Student: The target is an N-acetyltransferase domain-containing protein from Pseudomonadota, possibly just one domain of it, and the binder is a 78-residue minibinder.

Target: MTPPNTQTAVVHDAANHRFTTHVDGYEGYVEYDMDGDVLVILHTIVPAEIGGRGIGAALTAAVLRHAREHALKIRPVCSYASAYMKRHPEYADLLAPGVSDLG

Starting design: DNKSIRILKRILKKAKAEDFSAKTFNRLYNVAKKIGSKKVKKLQEQVDDYVASHASSKQYAMAVKLLNKMIKEVKKAQ

The predicted pose of the binder on its target:
Amino acid sequence: MTPPNTQTAVVHDAANHRFTTHVDGYEGYVEYDMDGDVLVILHTIVPAEIGGRGIGAALTAAVLRHAREHALKIRPVCSYASAYMKRHPEYADLLAPGVSDLG
Amino acid sequence: DNKSIRILKRILKKAKAEDFSAKTFNRLYNVAKKIGSKKVKKLQEQVDDYVASHASSKQYAMAVKLLNKMIKEVKKAQ
């Protein structure tokens, strides 16, 4: 059976600038802002009750796939997202100009 | 593996100070990868989730607990 985190449904709530997922009645999300065609990843929130299930990774991957699909660049202000992008160089082309230190 | 324990203890200090940075996340990722244990890798991922952004003191307390468990697992393998 595939890992449980491959079945995590992430919904893009564009009106509130969030990518969200609901697990066991709790909500995890990435909060972002837009600076032109740059998606600025501000916060990655995983409630303690659903921590440790790869939810942060699932949320971040969904944001990066969305950015690729919509020709957006990424500015990872969130420390978690910055570190994620360093580990996943397949997304390096998405980095906005001026992003030089991913941790 | 004493180097890995020293690195984990430094990360533990960051968690107690509630001060995870991108460098801290990457250092934790790299030390867990070096250790190579499935259990340690899972614990590393749990820490990441708890302190991903704007973590509360309760979330950092959980991260501290998990980091201590990581240190214990490394010591058991020695």
């Amino acid at each position: 059976m595939t890992p449980p985190n491959t079945q995590t449904a992430v919904v893009h709530d564009a009106a509130n600038h969030r990518f969200t997922t609901h697990v066991d009645g709790y909500e995890g999300y990435v909060e972002y802002d837009m600076d032109g065609d740059v998606l600025v990843i501000l916060h990655t929130i995983v409630p303690a009750e659903i921590g440790g299930r790869g939810i942060g990774a699932a949320l971040t991957a969904a944001v990066l796939r969305h950015a690729r699909e919509h020709a957006l660049k990424i500015r990872p202000v969130c420390s978690y997202a910055s570190a994620y992008m360093k580990r996943h160089p397949e997304y390096a082309d998405l980095l906005a100009p001026g992003v030089s230190d991913l941790g | 593996d004493n180097k890995s324990i020293r690195i984990l203890k430094r990360i533990l200090k960051k968690a107690k100070a509630e001060d995870f940075s991108a460098k801290t996340f990457n250092r934790l990722y790299n030390v867990a990868k070096k250790i190579g244990s499935k259990k340690v890798k899972k614990l590393q991922e749990q820490v990441d989730d708890y302190v991903a952004s704007h973590a509360s003191s309760k979330q950092y307390a959980m991260a501290v607990k998990l980091l201590n468990k990581m240190i214990k697992e490394v010591k058991k393998a020695q």

How does the binder sit?

Tutor: Its second helix lays Ala22, Phe25, Asn26 and Tyr29 along a target helix bearing Ser79, Tyr80, Ala83 and Arg87. From its third helix, Asp48 forms a salt bridge with target Arg87, and Asp49 hydrogen-bonds to the target backbone from Gly52 to Gly56. Binder Ser53, His54 and Gln59 follow the target's strand and loop between His43 and Ala48. All these structures, and all verdicts on binding, are computed rather than measured. This design is our first reference.

Student: What does Asn26→Asp do? The asparagine rests against target Ala83.

Tutor: It is predicted to be damaging. No reliable pose emerges, but since the side chains are similar in shape, the added charge or lost hydrogen-bond donor may be responsible.

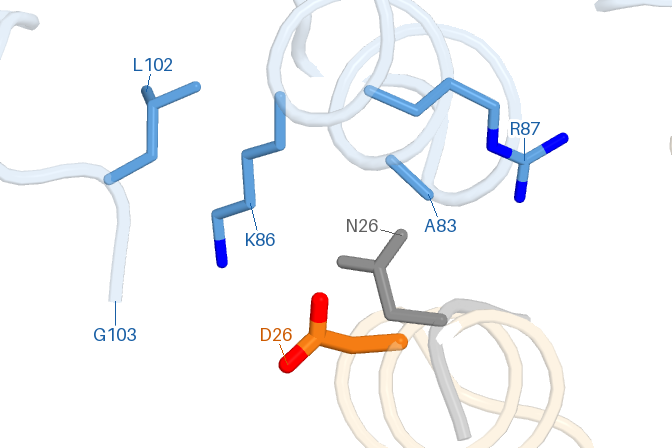
Asn26→Asp near target Ala83, Leu102 and Gly103, with the old side chain gray, the new one orange and target residues blue. These views use one predicted model apiece and draw its polar contacts as dashes; the text goes by what most predictions agree on, which may be fewer bonds.

Student: And Val51→Ala, in the third helix? The valine has no consistent contact with the target.

Tutor: That is predicted to be advantageous, and the design becomes the reference. Alanine makes no steady contact either, so the contacts do not explain the gain.

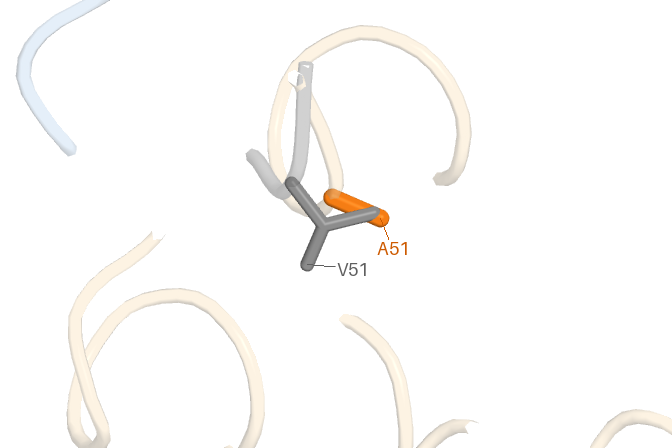
Val51→Ala, with no target residue near enough to draw.

Student: Binder Leu43, in the same helix, also lacks a steady partner. What about Leu43→Ile?

Tutor: The replacement is predicted to be tolerated, with essentially no change, and is not carried forward. Isoleucine likewise has no lasting target contact, although binder Asn26 now touches target Gly103.

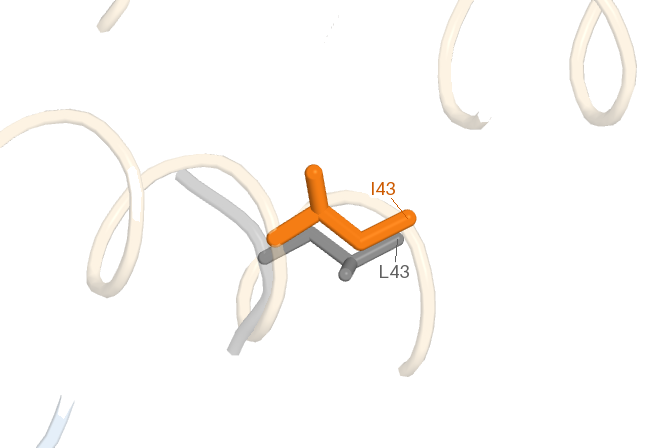
Leu43→Ile, with no target residue within drawing distance.

Student: Binder Ala22 sits against target Ser79. How does Ala22→Thr fare?

Tutor: It is predicted to be damaging. Threonine hydrogen-bonds to the backbone of target Ser79 and also reaches target Ser82, Ala83, Leu102 and Gly103. Those extra contacts may reflect crowding where a methyl group fits comfortably.

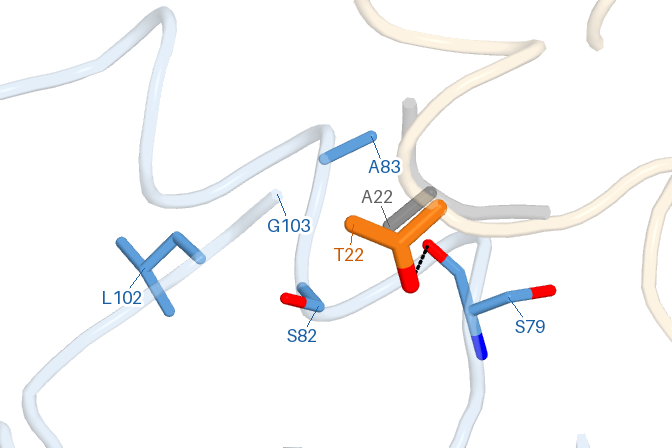
Ala22→Thr among target Ser79, Ser82, Ala83, Leu102 and Gly103.

Student: What about Tyr29→Val, where the ring lies against target Arg87?

Tutor: The prediction is that it is damaging. Valine still touches that arginine, and binder Ser53 gains contact with target Ile45, but binder Asp48 loses its salt bridge. The broad ring may help hold the arginine in position.

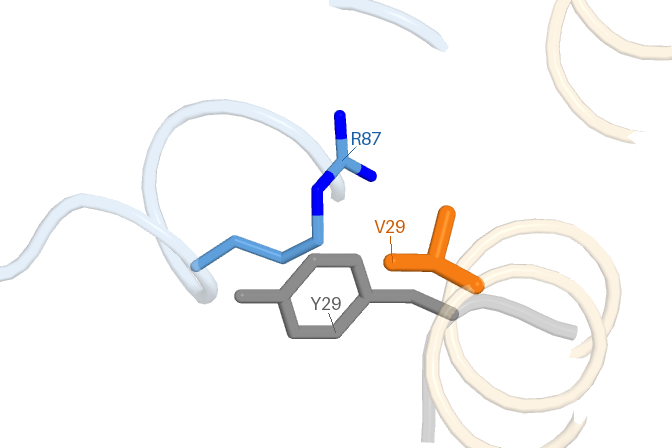
Tyr29→Val beside target Arg87.

Student: And Ala22→Val, at the contact with target Ser79?

Tutor: This is predicted to be severely damaging, and the binder cannot be placed with confidence. Valine is branched like threonine, so it may crowd the site similarly with no hydrogen bond to compensate.

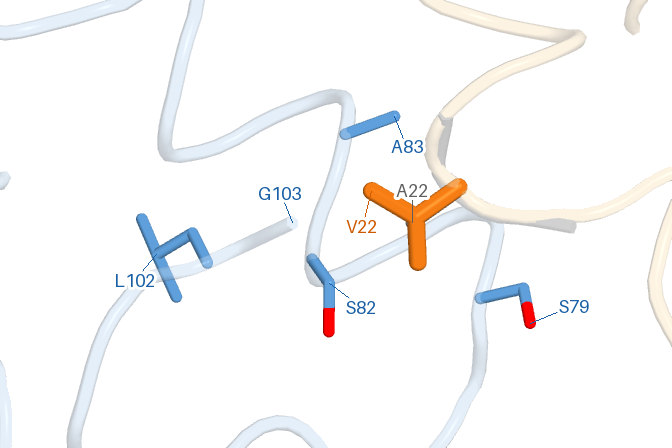
Ala22→Val with target Ser79, Ser82 and Ala83.

Student: Suppose that alanine next to target Ser79 takes a charge, with Ala22→Asp?

Tutor: The replacement is predicted to be damaging. On the target, aspartate touches Ser79 and Ala83, hydrogen-bonds to Ser82 and forms a salt bridge with Lys86. Binder Lys23 loses its contact with target Gly103. The polar bonds perhaps fail to repay the cost of fitting in a larger, charged group.

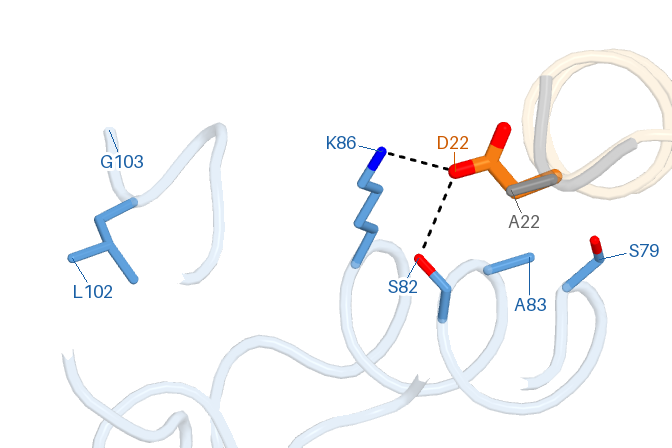
Ala22→Asp with target Ser79, Ser82, Ala83 and Lys86.

Student: In the reference, binder Asp49 touches target Gly51 and Gly52 and hydrogen-bonds to the backbone of target Gly52, Arg53, Gly54 and Gly56. What follows from Asp49→Thr?

Tutor: It is predicted to be highly damaging, leaving no trustworthy pose. Backbone NH groups where a glycine-rich loop enters a helix often cradle an anion, and a neutral threonine probably cannot stand in for the carboxylate.

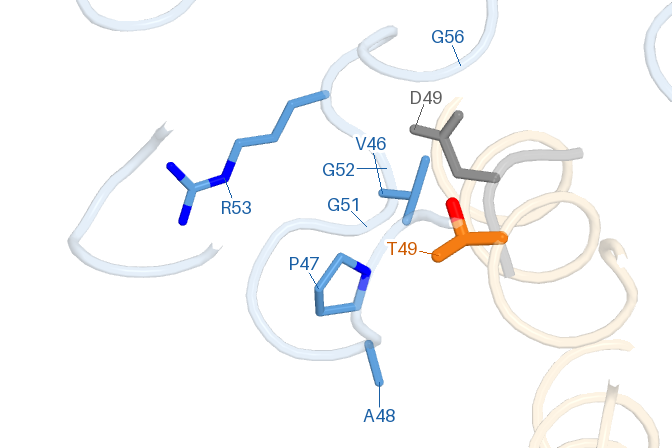
Asp49→Thr near target Val46, Gly51, Gly52, Arg53 and Gly56.

Student: Binder Asn26 currently meets target Ala83 and hydrogen-bonds to the backbone of target Leu102. What about Asn26→Ile?

Tutor: Strongly damaging, by prediction. The binding pose is uncertain, but isoleucine's side chain cannot hydrogen-bond, which may cost the link to the target's tail.

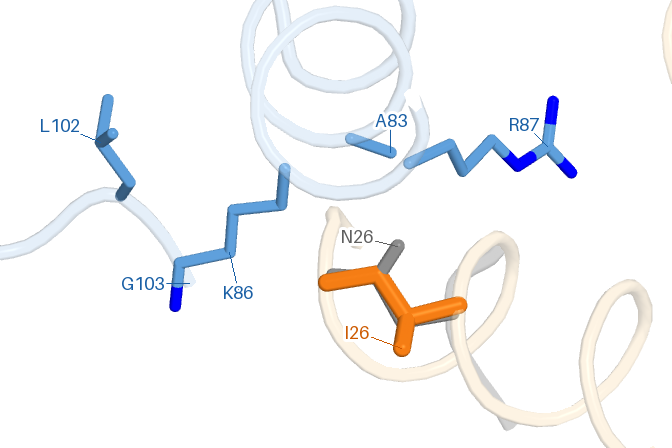
Asn26→Ile near target Ala83, Leu102 and Gly103.

Student: In the binder's fourth helix, Gln59 hydrogen-bonds to the backbone of target Val46 and touches target Ala48. How does Gln59→Asn do?

Tutor: It is predicted to be advantageous, and joins Val51→Ala in the reference. Asparagine keeps these interactions, while binder Tyr50 gains contact with target Gly52 and binder Asp49 loses contact with target Gly51. A shorter amide may make the same bond with less flexibility to give up.

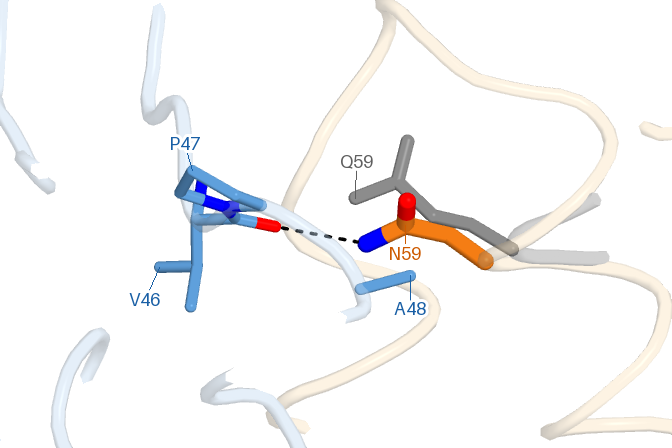
Gln59→Asn beside target Val46, Pro47 and Ala48.

Student: Binder Gln44, in the third helix, only grazes target Arg87. What does Gln44→Phe do?

Tutor: This replacement is predicted to be highly advantageous, and the reference takes it on. Phenylalanine also just brushes the arginine. Elsewhere, binder Ser53 gains a hydrogen bond to the backbone of target Val46, and binder His54 pairs backbone to backbone with target Thr44, which binder Ala52 stops touching. The benefit may be indirect, through how the binder seats itself, since the ring's own contacts do not explain it.

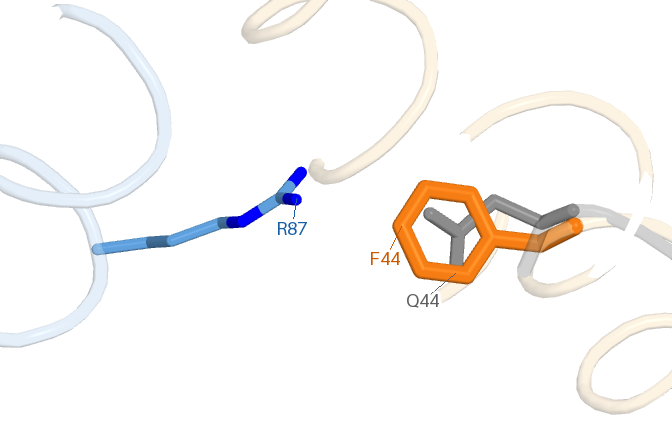
Gln44→Phe with target Arg87.

Student: Binder Asp48 leans on target Tyr80 and pairs with target Arg87. What about Asp48→Glu?

Tutor: It is predicted to be severely damaging. Glutamate keeps both the packing and the salt bridge, so the contacts give no explanation. Its extra methylene might strain the geometry.

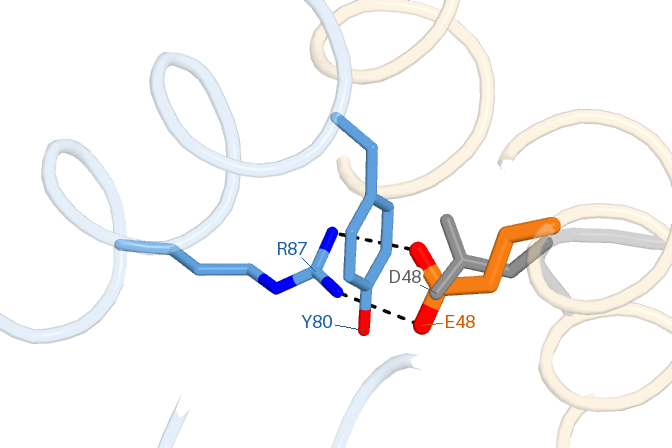
Asp48→Glu beside target Tyr80 and Arg87.

Student: And Ala22→Leu, where the alanine still meets target Ser79?

Tutor: That is predicted to be very damaging, with no dependable pose. Every larger residue tried here does worse than alanine, the nonpolar ones most of all, which suggests a tight space with polar surroundings.

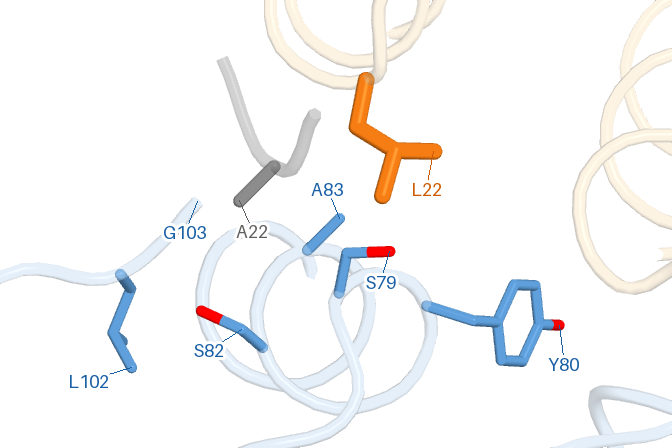
Ala22→Leu among target Ser79, Tyr80, Ser82 and Ala83.

Student: Binder Asp49 now bonds along the target backbone from Gly52 through Gly56. What happens with Asp49→Arg?

Tutor: A heavily damaging effect is predicted, and the binder finds no convincing placement. Like threonine, arginine lacks the carboxylate, and it adds bulk and positive charge where an anion seems to belong.

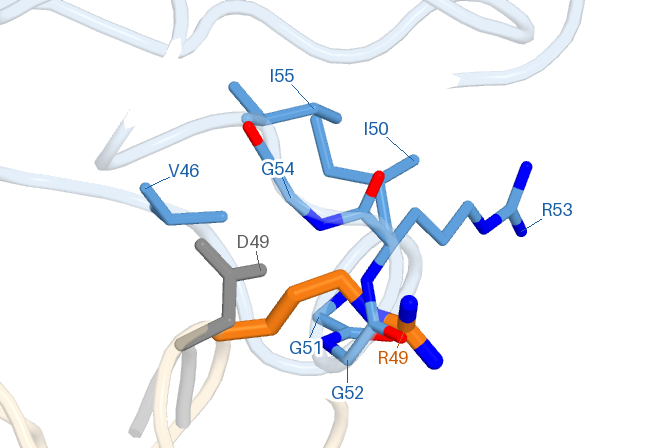
Asp49→Arg laid onto the reference's pose, near target Val46 and Ile50 through Ile55.

Student: What about Tyr29→Glu, given that the tyrosine lies on target Arg87?

Tutor: It is predicted to be damaging. Glutamate touches the arginine and forms a salt bridge with it, and the backbone of binder Phe25 gains a hydrogen bond to it too. Together with valine, this suggests that the ring's flat surface is worth more here than a small hydrophobic group or an opposite charge.

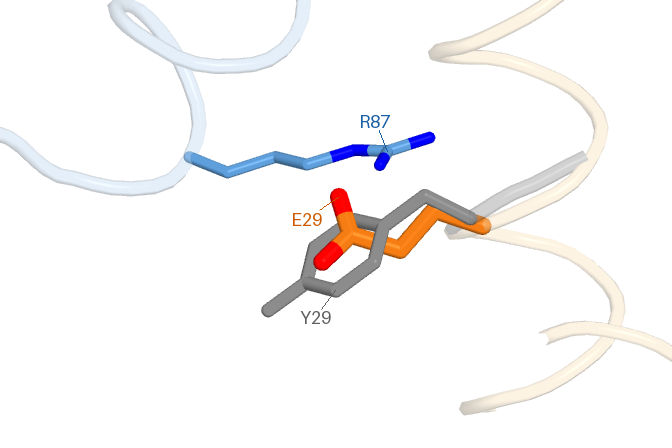
Tyr29→Glu beside target Arg87.

Student: In this reference, binder Asn59 hydrogen-bonds to the backbone of target Val46 and Ala48. How does Asn59→Asp fare?

Tutor: The change is predicted to be strongly damaging. Aspartate still touches target Ala48 but loses the hydrogen bonds, and binder His54 loses contact with target His43. An amide can both donate and accept, whereas a carboxylate only accepts, which probably mismatches this stretch of backbone.

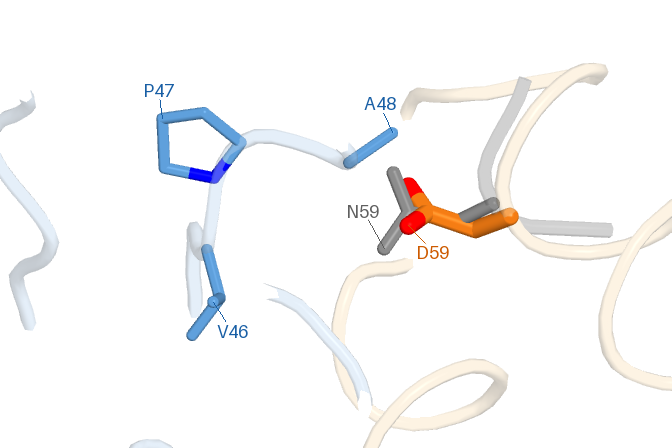
Asn59→Asp beside target Val46, Pro47 and Ala48.

Student: Binder Lys23, in the second helix, hardly reaches target Gly103. And Lys23→Tyr?

Tutor: Damaging, according to the prediction. Tyrosine settles against that glycine, and binder Ser53 gains contact with target Ile45. These added contacts leave the decline unexplained.

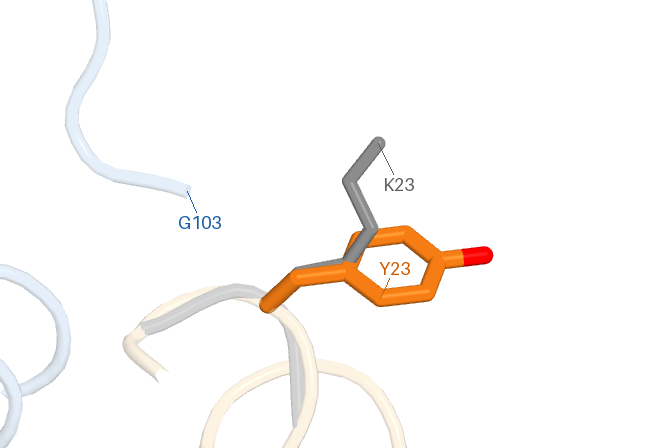
Lys23→Tyr with target Gly103.

Student: Binder Phe20, in the loop before that helix, has only a glancing contact with target Ser79. What about Phe20→Gln?

Tutor: It is predicted to be greatly damaging, and no pose is reliable. So faint a contact hardly accounts for that, but the ring may support the binder's own fold.

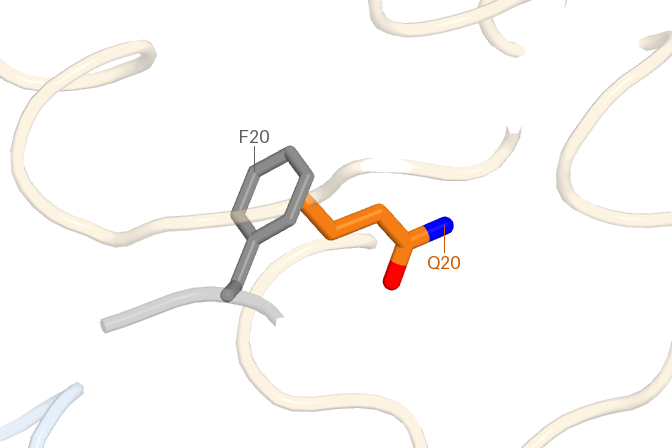
Phe20→Gln, with no target residue close enough to show.

Student: Binder Asn26 now touches target Ala83 and Gly103 and hydrogen-bonds to the backbone of target Leu102 and Gly103. What does Asn26→Leu do?

Tutor: This is predicted to be severely damaging. Leucine rests on target Ala83 and Lys86 but lets go of the tail. Like aspartate and isoleucine, it has no side-chain donor, which may be their shared problem.

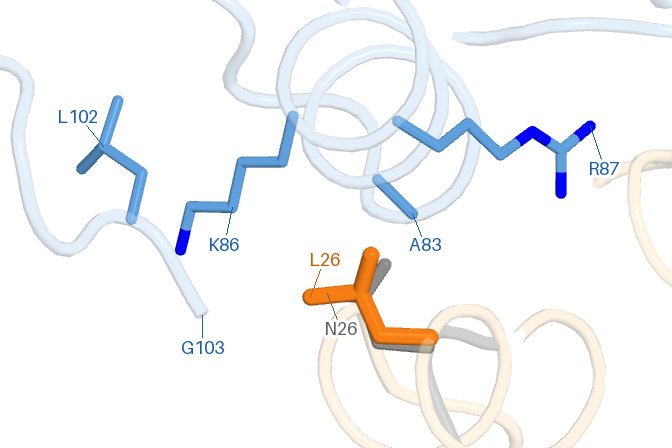
Asn26→Leu among target Ala83, Lys86, Leu102 and Gly103.

Student: Which design comes out best overall?

Tutor: The one carrying Gln44→Phe, Val51→Ala and Gln59→Asn. It is predicted to be far better than the start, and its interface is modelled with confidence.

Final design: DNKSIRILKRILKKAKAEDFSAKTFNRLYNVAKKIGSKKVKKLFEQVDDYAASHASSKNYAMAVKLLNKMIKEVKKAQ

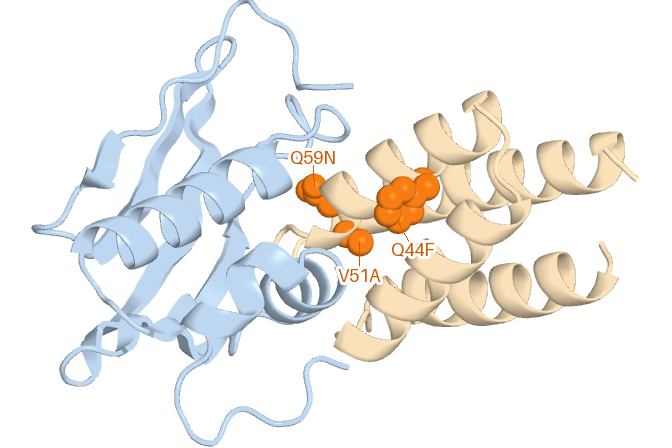
The final complex, with the target pale blue, the binder pale orange and side chains that differ from the start as orange spheres.

Student: So what does this target want from a binder?

Tutor: The predictions favor short polar side chains matched to its exposed backbone: binder Asp49 in the glycine-rich loop, Asn26 at the tail, and Asn59 beside target Val46 and Ala48. Along the target helix, they favor a small Ala22, an aromatic Tyr29 and a short acidic Asp48 on the binder, where Phe25 also packs but is never varied. They also prefer binder Phe20, Phe44 and Ala51, despite little or no direct contact.

They disfavor bulk at binder position 22, a longer acid at 48, and loss of the carboxylate at 49, the amides at 26 and 59, or the rings at 20 and 29. Extra contacts alone, as with tyrosine at 23 or a new salt bridge at 22 or 29, are not enough to improve predicted binding.